# Antibody edits at the surface of a PepSY domain-containing protein

The target was a PepSY domain-containing protein from Rhodobacterales.

Target sequence: MKPLIPVLVLALGPVGPALAQDAARPLSAIIADLEAQGYRIADIDVDRASIDVDATAPDGRRVDLRVDSGSGAILAETRDD

Starting Fv, with heavy chain (HC) and light chain (LC) each numbered sequentially: VH: EVKLHQSGAELVNPGASVKISCKAPGYDMNFFYLEWVKQRPGHGLEWIGEIFHLLGKTNYNEKFKDKATFTADTSSNTAYMQLSSLTSDDSAVYYCAKDDIRYWGQGTTVTVSS VL: DIELTQSPSSMYASLGERVTITCKASQDIFDNLNWFQQKPGKSPKTLIYHADKLMDGVPSRFSGSGSGQDYSLIISSLEFEDMGIYYCLQGFKLPFTFGGGTKLELK

Computed backbone of the complex, before any changes:
């Protein structure tokens, strides 16, 4: 007498992670991630929707980064003259 | 233009402490590494260390890790270096600097009396 | 630590002369080299940053060159106000380190 276990994959199981729509990341976290990628920060200028960062890139070049103020994604990297 | 402004000259007794301030008008002290440099005749220039206040990050030259302490005060937008247990070897001109020591403060002379 | 060796330690030069000061690093510093001038009783004044970039307000007779471990400061035509001590500084790896200086005096 061995009942087969019914498939009780109730909708309880997969709470899809509501990949929580994270609020905008703190500035300190965004900058820490840039340094973790090998950039050395020289200056930060916070603007409305973006963060402008003067840095030394991992390869030693001076660069200007435009960084998304919400996600911290690098939107552009240009050589600093 | 970057202008770094430091506190005035100090005459101090051996064994005391001194605190040197640095301001960068027009710049948020949270947003860059502030460097500290020692200059003494006959000993050249020595990097003491740096602070990046936004990240709570300090890096000290091993030679100075028991001598210097860096802080910053966001409300006054001012960085500080404290030198402790002063001896005659601490008599020097101390500079703050910005942008990997591209811009220099005017210097603060510390004289430790004998 | 990265050592910076400046040459010469001192020199005499005449007005209008081309002056070259060298700085050799103990390892590659990837152009992270500054040159600064210091006059007696004054704070340092950066002339060149990142090996070859001229600071605003610095006369065009000053230039920097080099790469890797070998860097030079050049004054194309010496002026009287150029007397003083010149230092190199590497900003590549902590601790940041300085050259021993080059004292430039009028002949």
């Amino acid at each position: 007498m061995k009942p087969l276990i019914p498939v009780l994959v109730l909708a309880l199981g997969p709470v899809g992670p509501a990949l929580a729509q994270d609020a905008a990341r703190p500035l300190s976290a965004i900058i820490a991630d840039l340094e973790a990628q090998g950039y050395r920060i020289a200056d930060i200028d916070v603007d409305r929707a973006s963060i402008d960062v003067d840095a030394t890139a991992p390869d030693g070049r001076r660069v200007d980064l435009r960084v998304d103020s919400g996600s911290g994604a690098i939107l552009a990297e240009t050589r600093d003259d | 233009e970057v202008k770094l402004h430091q506190s005035g000259a100090e005459l101090v007794n051996p064994g005391a402490s001194v605190k040197i301030s640095c301001k960068a008008p027009g710049y948020d002290m949270n947003f860059f590494y502030l460097e500290w440099v020692k200059q003494r005749p006959g000993h050249g220039l020595e990097w003491i260390g740096e602070i990046f206040h936004l990240l709570g990050k300090t890096n000290y030259n091993e030679k100075f890790k028991d001598k210097a302490t860096f802080t910053a005060d966001t409300s006054s937008n001012t960085a500080y270096m404290q030198l402790s247990s002063l001896t005659s070897d601490d008599s020097a001109v101390y500079y703050c600097a910005k942008d990997d020591i591209r811009y220099w403060g005017q210097g603060t002379t510390v004289t430790v009396s004998s | 630590d990265i050592e910076l060796t400046q040459s010469p330690s001192s020199m005499y030069a005449s007005l209008g002369e081309r002056v070259t000061i060298t700085c050799k690093a103990s390892q590659d510093i990837f152009d992270n080299l500054n040159w600064f001038q210091q006059k007696p009783g004054k704070s340092p004044k950066t002339l060149i940053y990142h090996a070859d970039k001229l600071m605003d307000g610095v006369p065009s007779r000053f230039s920097g060159s080099g790469s890797g471990q070998d860097y030079s400061l050049i004054i194309s035509s010496l002026e009287f106000e150029d007397m003083g001590i010149y230092y190199c500084l590497q900003g590549f790896k902590l601790p940041f380190t300085f050259g021993g200086g080059t004292k430039l005096e009028l002949k």

Every structure here was computed, and so was every verdict on whether an edit helped binding, hurt it or left it alone.

## The HC loops facing target L27, D43 and I44

Round 1 paired HC Y27→F with HC F31→V, and it underperformed the starting design, our first reference, in silico. In CDR-H1, F31 had rested against target L27, I44 and V46, whereas valine only grazed I44. Position 27 lost a faint contact with target D43, and HC L54 and L55 loosened their hold. Valine may have been too short for this hydrophobic patch.

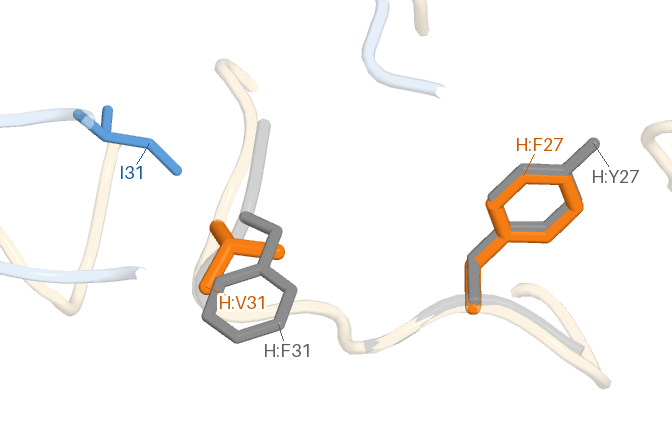
HC F31→V and Y27→F near target I31, with the old binder overlaid on the new pose, old side chains gray, new ones orange and target residues blue. Here and below, any dashes link polar atoms that lie close in one sampled model; the description keeps to bonds found in a majority of the models.

In round 2, HC K98→V was predicted to be harmless. This CDR-H3 lysine had only brushed target D43, and valine made no lasting contact, so there was probably little to lose. The reference stayed.

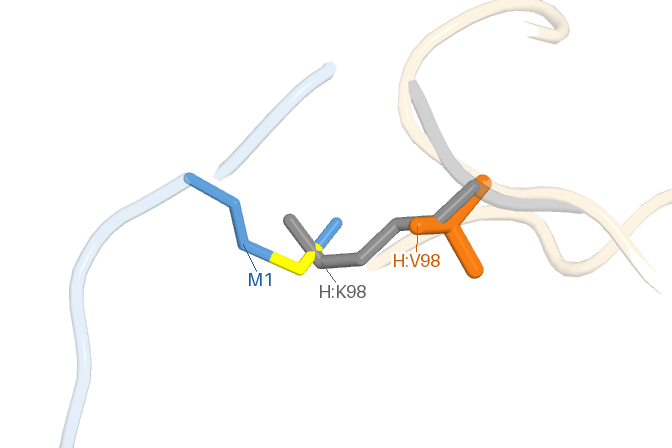
HC K98→V with target M1, the old binder overlaid on the new pose.

Round 3, HC M29→V, came out ahead in the prediction and became the reference. Neither side chain at this CDR-H1 position steadily touched the target, so the contacts left the gain unexplained.

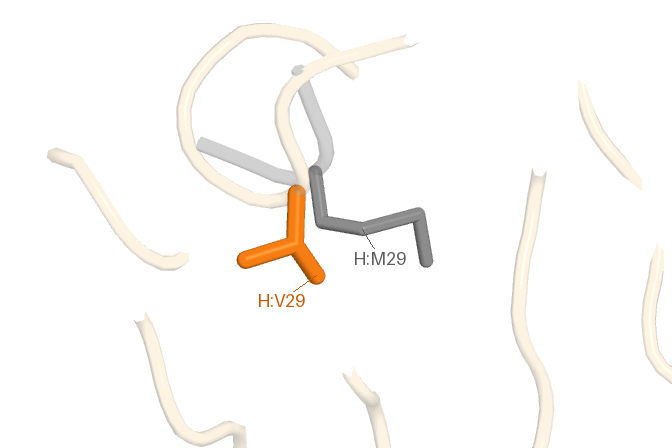
HC M29→V, with no target residue close enough to draw.

With HC Y27→K and HC L54→H, round 4 was far less likely to bind, by the model. L54, in CDR-H2, had lain against target L27, S28 and I31, while Y27 skimmed D43. The variant could not be placed reliably. A polar histidine may suit that largely greasy helix face poorly, though the lysine could also have mattered.

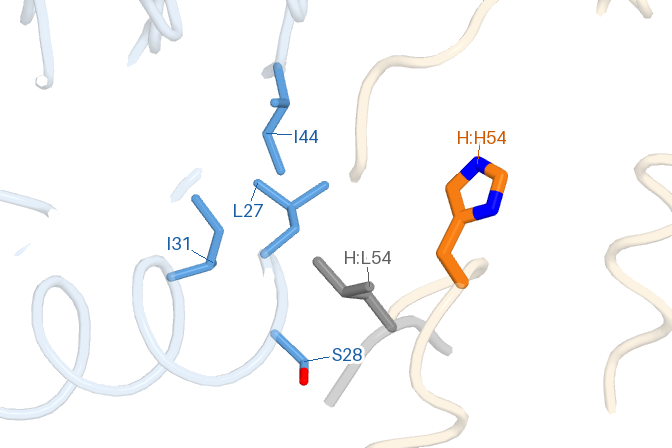
HC L54→H by target L27, S28, I31 and I44, the variant overlaid on the earlier pose.

Round 5 combined HC F31→I and LC F30→Q and fell far behind in the prediction. Isoleucine barely reached target L27 and I44, and HC F52 and L54 lost packing too. In CDR-L1, glutamine grazed target D59 and G60 just as phenylalanine had, so suspicion fell on the missing HC ring.

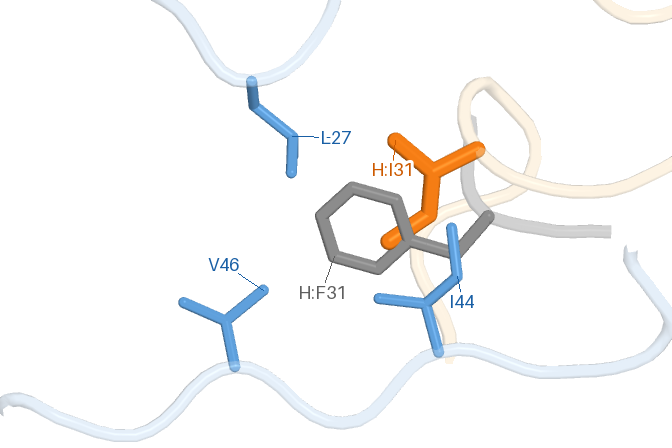
HC F31→I beside target L27, I44 and V46.

## Around target E35 and R40

In round 6, HC E35→D with LC F96→Y underperformed badly in silico. HC E35 had formed a salt bridge with target R40, which the shorter aspartate hardly touched. In CDR-L3, tyrosine replaced packing against R40 with a hydrogen bond, and HC F52 slipped off target I44. I would infer that the acid needed glutamate's reach, though neither edit was tried alone.

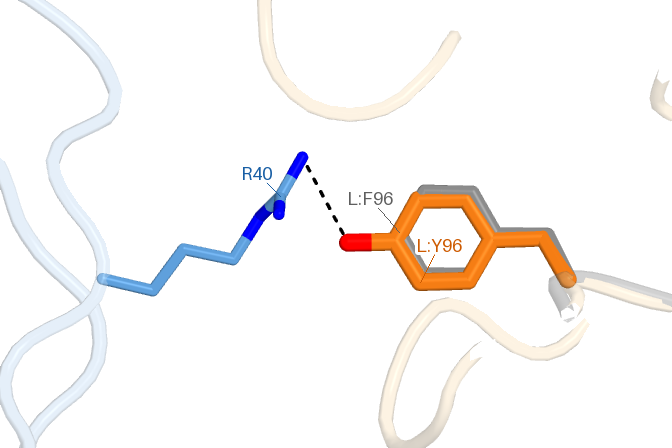
LC F96→Y beside target R40.

Round 7, HC Y33→F plus LC N32→T, was predicted to be very harmful. Y33 had hydrogen-bonded to target E35 and packed against E35 and R40, while N32 had bonded to the backbone of target G60. No trustworthy pose emerged. Removing a hydroxyl and shortening the other side chain plausibly broke both bonds.

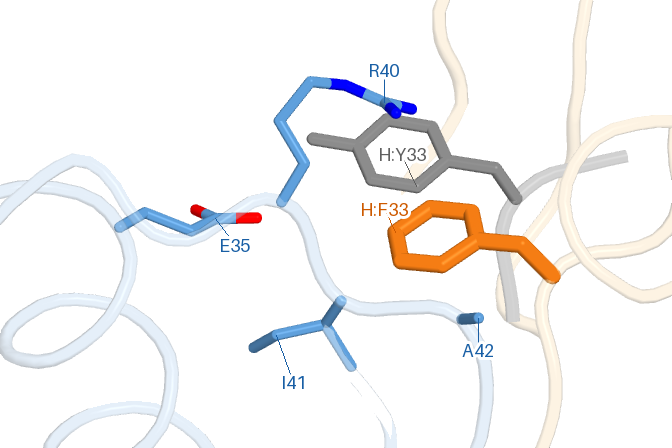
HC Y33→F among target E35, R40, I41 and A42.

Round 8 tried HC Y33→R with HC L55→N and finished level in the prediction, leaving the reference in place. Arginine formed a salt bridge with target E35 and bonded to the I41 backbone, and its main chain paired with A42, but its charge sat near target R40. Asparagine gave up leucine's packing on target S28, I31, A32 and E35. Gains and losses may have cancelled.

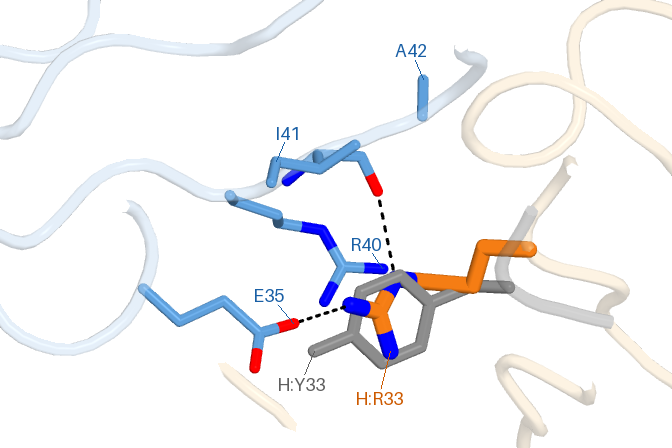
HC Y33→R among target E35, R40, I41 and A42.

## CDR-H3 and CDR-H1 along the target strand

HC D99→S and LC F30→H, in round 9, outperformed the reference in silico, and both were carried forward. Position 99 traded a salt bridge with target R62 for a hydrogen bond to target D43, while histidine remained as peripheral as phenylalanine. HC F32 now packed against D43, and HC Y33 met target I41 and paired backbones with A42, although HC F52 and L55 lost some packing. A small neutral residue beside acidic D43 may have let the loops settle against the strand.

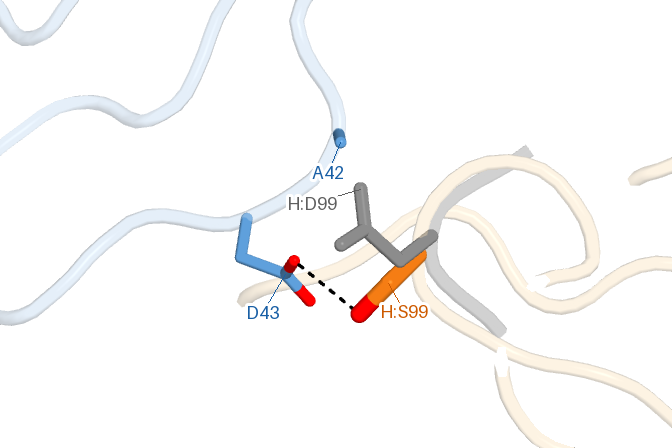
HC D99→S by target A42 and D43, the old binder overlaid on the new pose.

Round 10, HC G26→N with HC F31→L, came out far behind in the prediction. Position 26 had no steady contact either way. Leucine kept the backbone hydrogen bond to target I44 but lost the packing on L27, I44 and V46. Like valine and isoleucine, it apparently could not replace the ring, although each came with another edit.

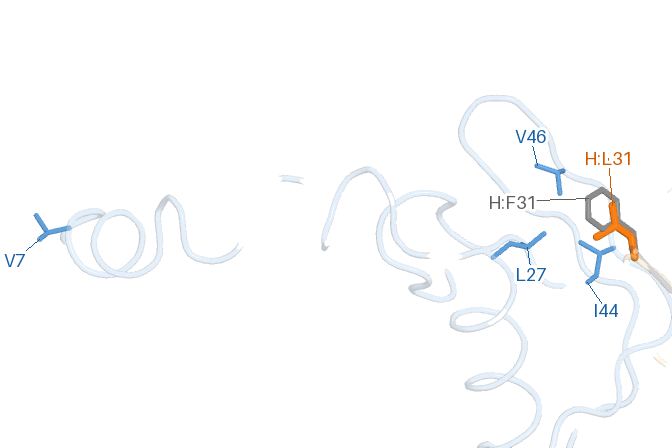
HC F31→L with target V7, L27, I44 and V46.

Round 11's lone edit, HC L34→M, was predicted to be harmful. Neither residue held on to the target, yet neighbouring HC Y33 lost its backbone bond to target A42. Leucine may have supported the loop from behind.

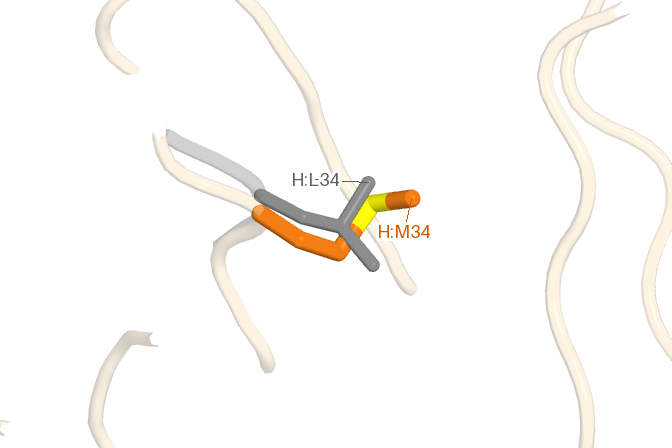
HC L34→M, with no target residue close enough to draw.

In round 12, HC S99→R and LC Y49→K made the design much less likely to bind, by the model. Arginine lost serine's bond to target D43, and the framework lysine lost a glancing contact with target D80. Despite new CDR-L1 contacts, HC Y33, E35 and D100 all let go of target R40, and D100 drew near the like charge of target D54. A bulky cation at 99 may have displaced the network.

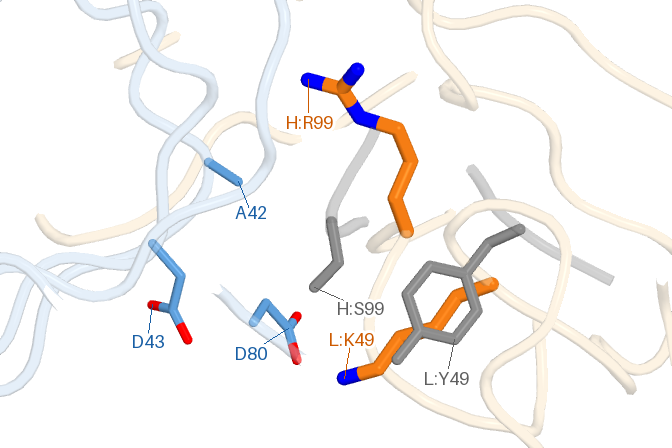
HC S99→R and LC Y49→K with target A42, D43 and D80.

Round 13 brought HC L55→I and HC S99→G, which scarcely moved the prediction and were not kept. Isoleucine preserved the packing on target S28, I31 and A32. Glycine lost the bond to target D43 and merely brushed A42, suggesting that smallness mattered more at 99 than the hydroxyl.

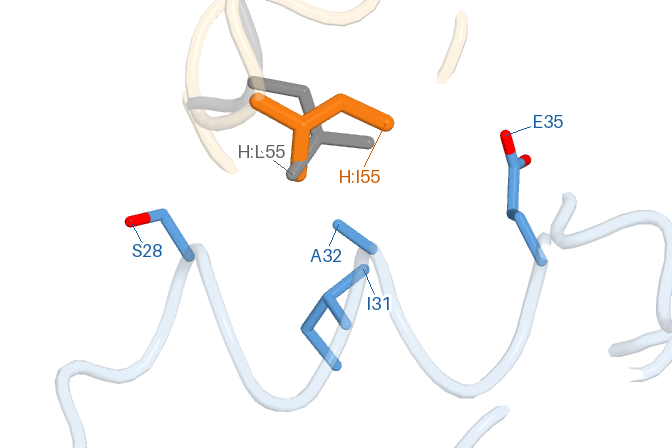
HC L55→I against target S28, I31, A32 and E35.

## Between target R40 and the G60 region

HC L55→K with HC D100→R, round 14, underperformed severely in silico. L55 had covered the target helix, and D100 had formed salt bridges with target R40 and R62. The variant's placement was uncertain, but a positive charge between those arginines would be expected to repel them.

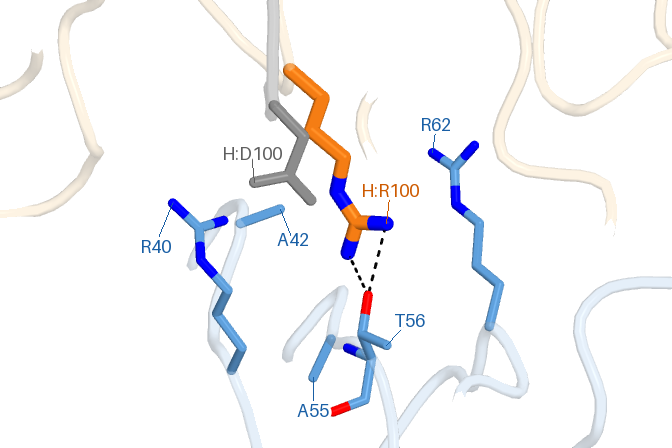
HC D100→R with target R40, A42, A55, T56 and R62.

Round 15, LC N32→Y with LC L94→I, also landed far behind in the prediction. N32 had lightly touched target T56 and G60, and L94 had grazed target R40. No dependable pose was found. Tyrosine may have been too large for the space, but the old contacts could not establish that.

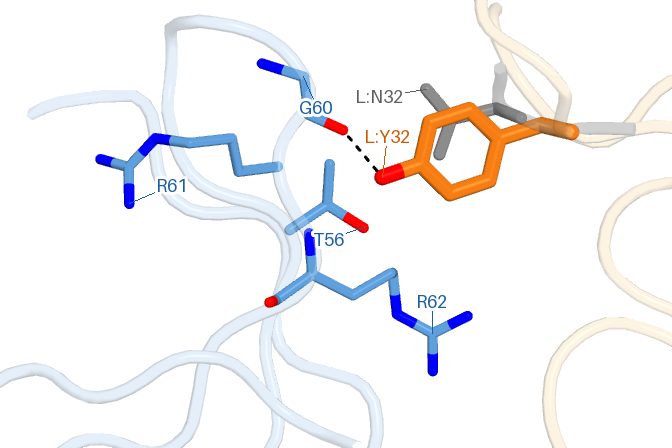
LC N32→Y by target T56, G60, R61 and R62.

In round 16, HC Y33→K with LC F92→L was predicted to be helpful, giving a new reference. Lysine turned the hydrogen bond with target E35 into a salt bridge and bonded to the I41 backbone. It retained the I41 packing and A42 backbone pairing, despite lying near positive R40. In CDR-L3, leucine brushed target T56 and G60, where phenylalanine had made no steady contact, and LC H30 settled against G60. Either edit could have contributed.

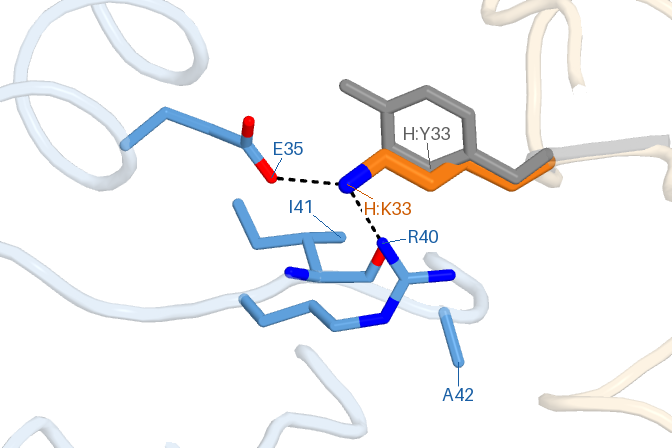
HC Y33→K among target E35, R40, I41 and A42.

Round 17, HC D100→G with LC L94→I, tied in silico, so the reference stood. Glycine surrendered the salt bridges with target R40 and R62 and only skimmed A42, while isoleucine grazed R40 as leucine had. Those bridges therefore looked dispensable here. The tolerated isoleucine also pointed to LC N32→Y as the likelier problem in round 15.

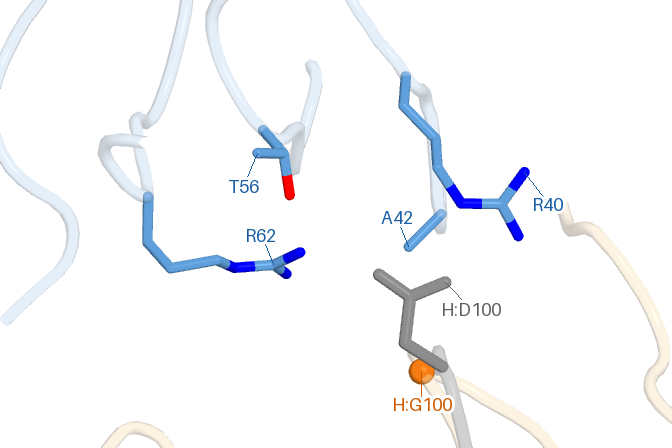
HC D100→G with target R40, A42, T56 and R62.

## What this target wants

The best design came from round 16 and carried HC M29→V, Y33→K and D99→S with LC F30→H and F92→L. It far outperformed the start in silico, with a confidently modelled interface.

Its sequence was: VH: EVKLHQSGAELVNPGASVKISCKAPGYDVNFFKLEWVKQRPGHGLEWIGEIFHLLGKTNYNEKFKDKATFTADTSSNTAYMQLSSLTSDDSAVYYCAKSDIRYWGQGTTVTVSS VL: DIELTQSPSSMYASLGERVTITCKASQDIHDNLNWFQQKPGKSPKTLIYHADKLMDGVPSRFSGSGSGQDYSLIISSLEFEDMGIYYCLQGLKLPFTFGGGTKLELK

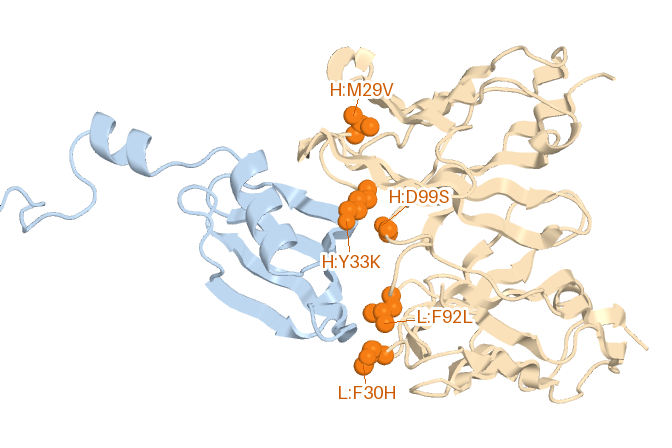
The final complex, target pale blue and binder pale orange, with side chains changed from the start as orange spheres.

The predictions favored a phenylalanine at HC 31 over target L27, I44 and V46, with hydrophobic HC F52, L54 and L55 along the helix, position 55 being somewhat forgiving. At HC 33 they favored a long side chain able to bond to target E35, lysine in the best design, backed by L34. Valine was preferred to methionine at HC 29.

Target R40 was held by HC E35 and E50, with LC F96 packed alongside. Near target D43, the predictions favored a small neutral residue at HC 99, while HC 100 accepted aspartate or glycine. LC H30 and N32 met target G60.

The changes to avoid, mostly inferred from paired edits, were smaller aliphatic residues at HC 31, phenylalanine at HC 33, a shortened acid at HC 35, histidine at HC 54, arginine at HC 99 or 100, and threonine or tyrosine at LC 32.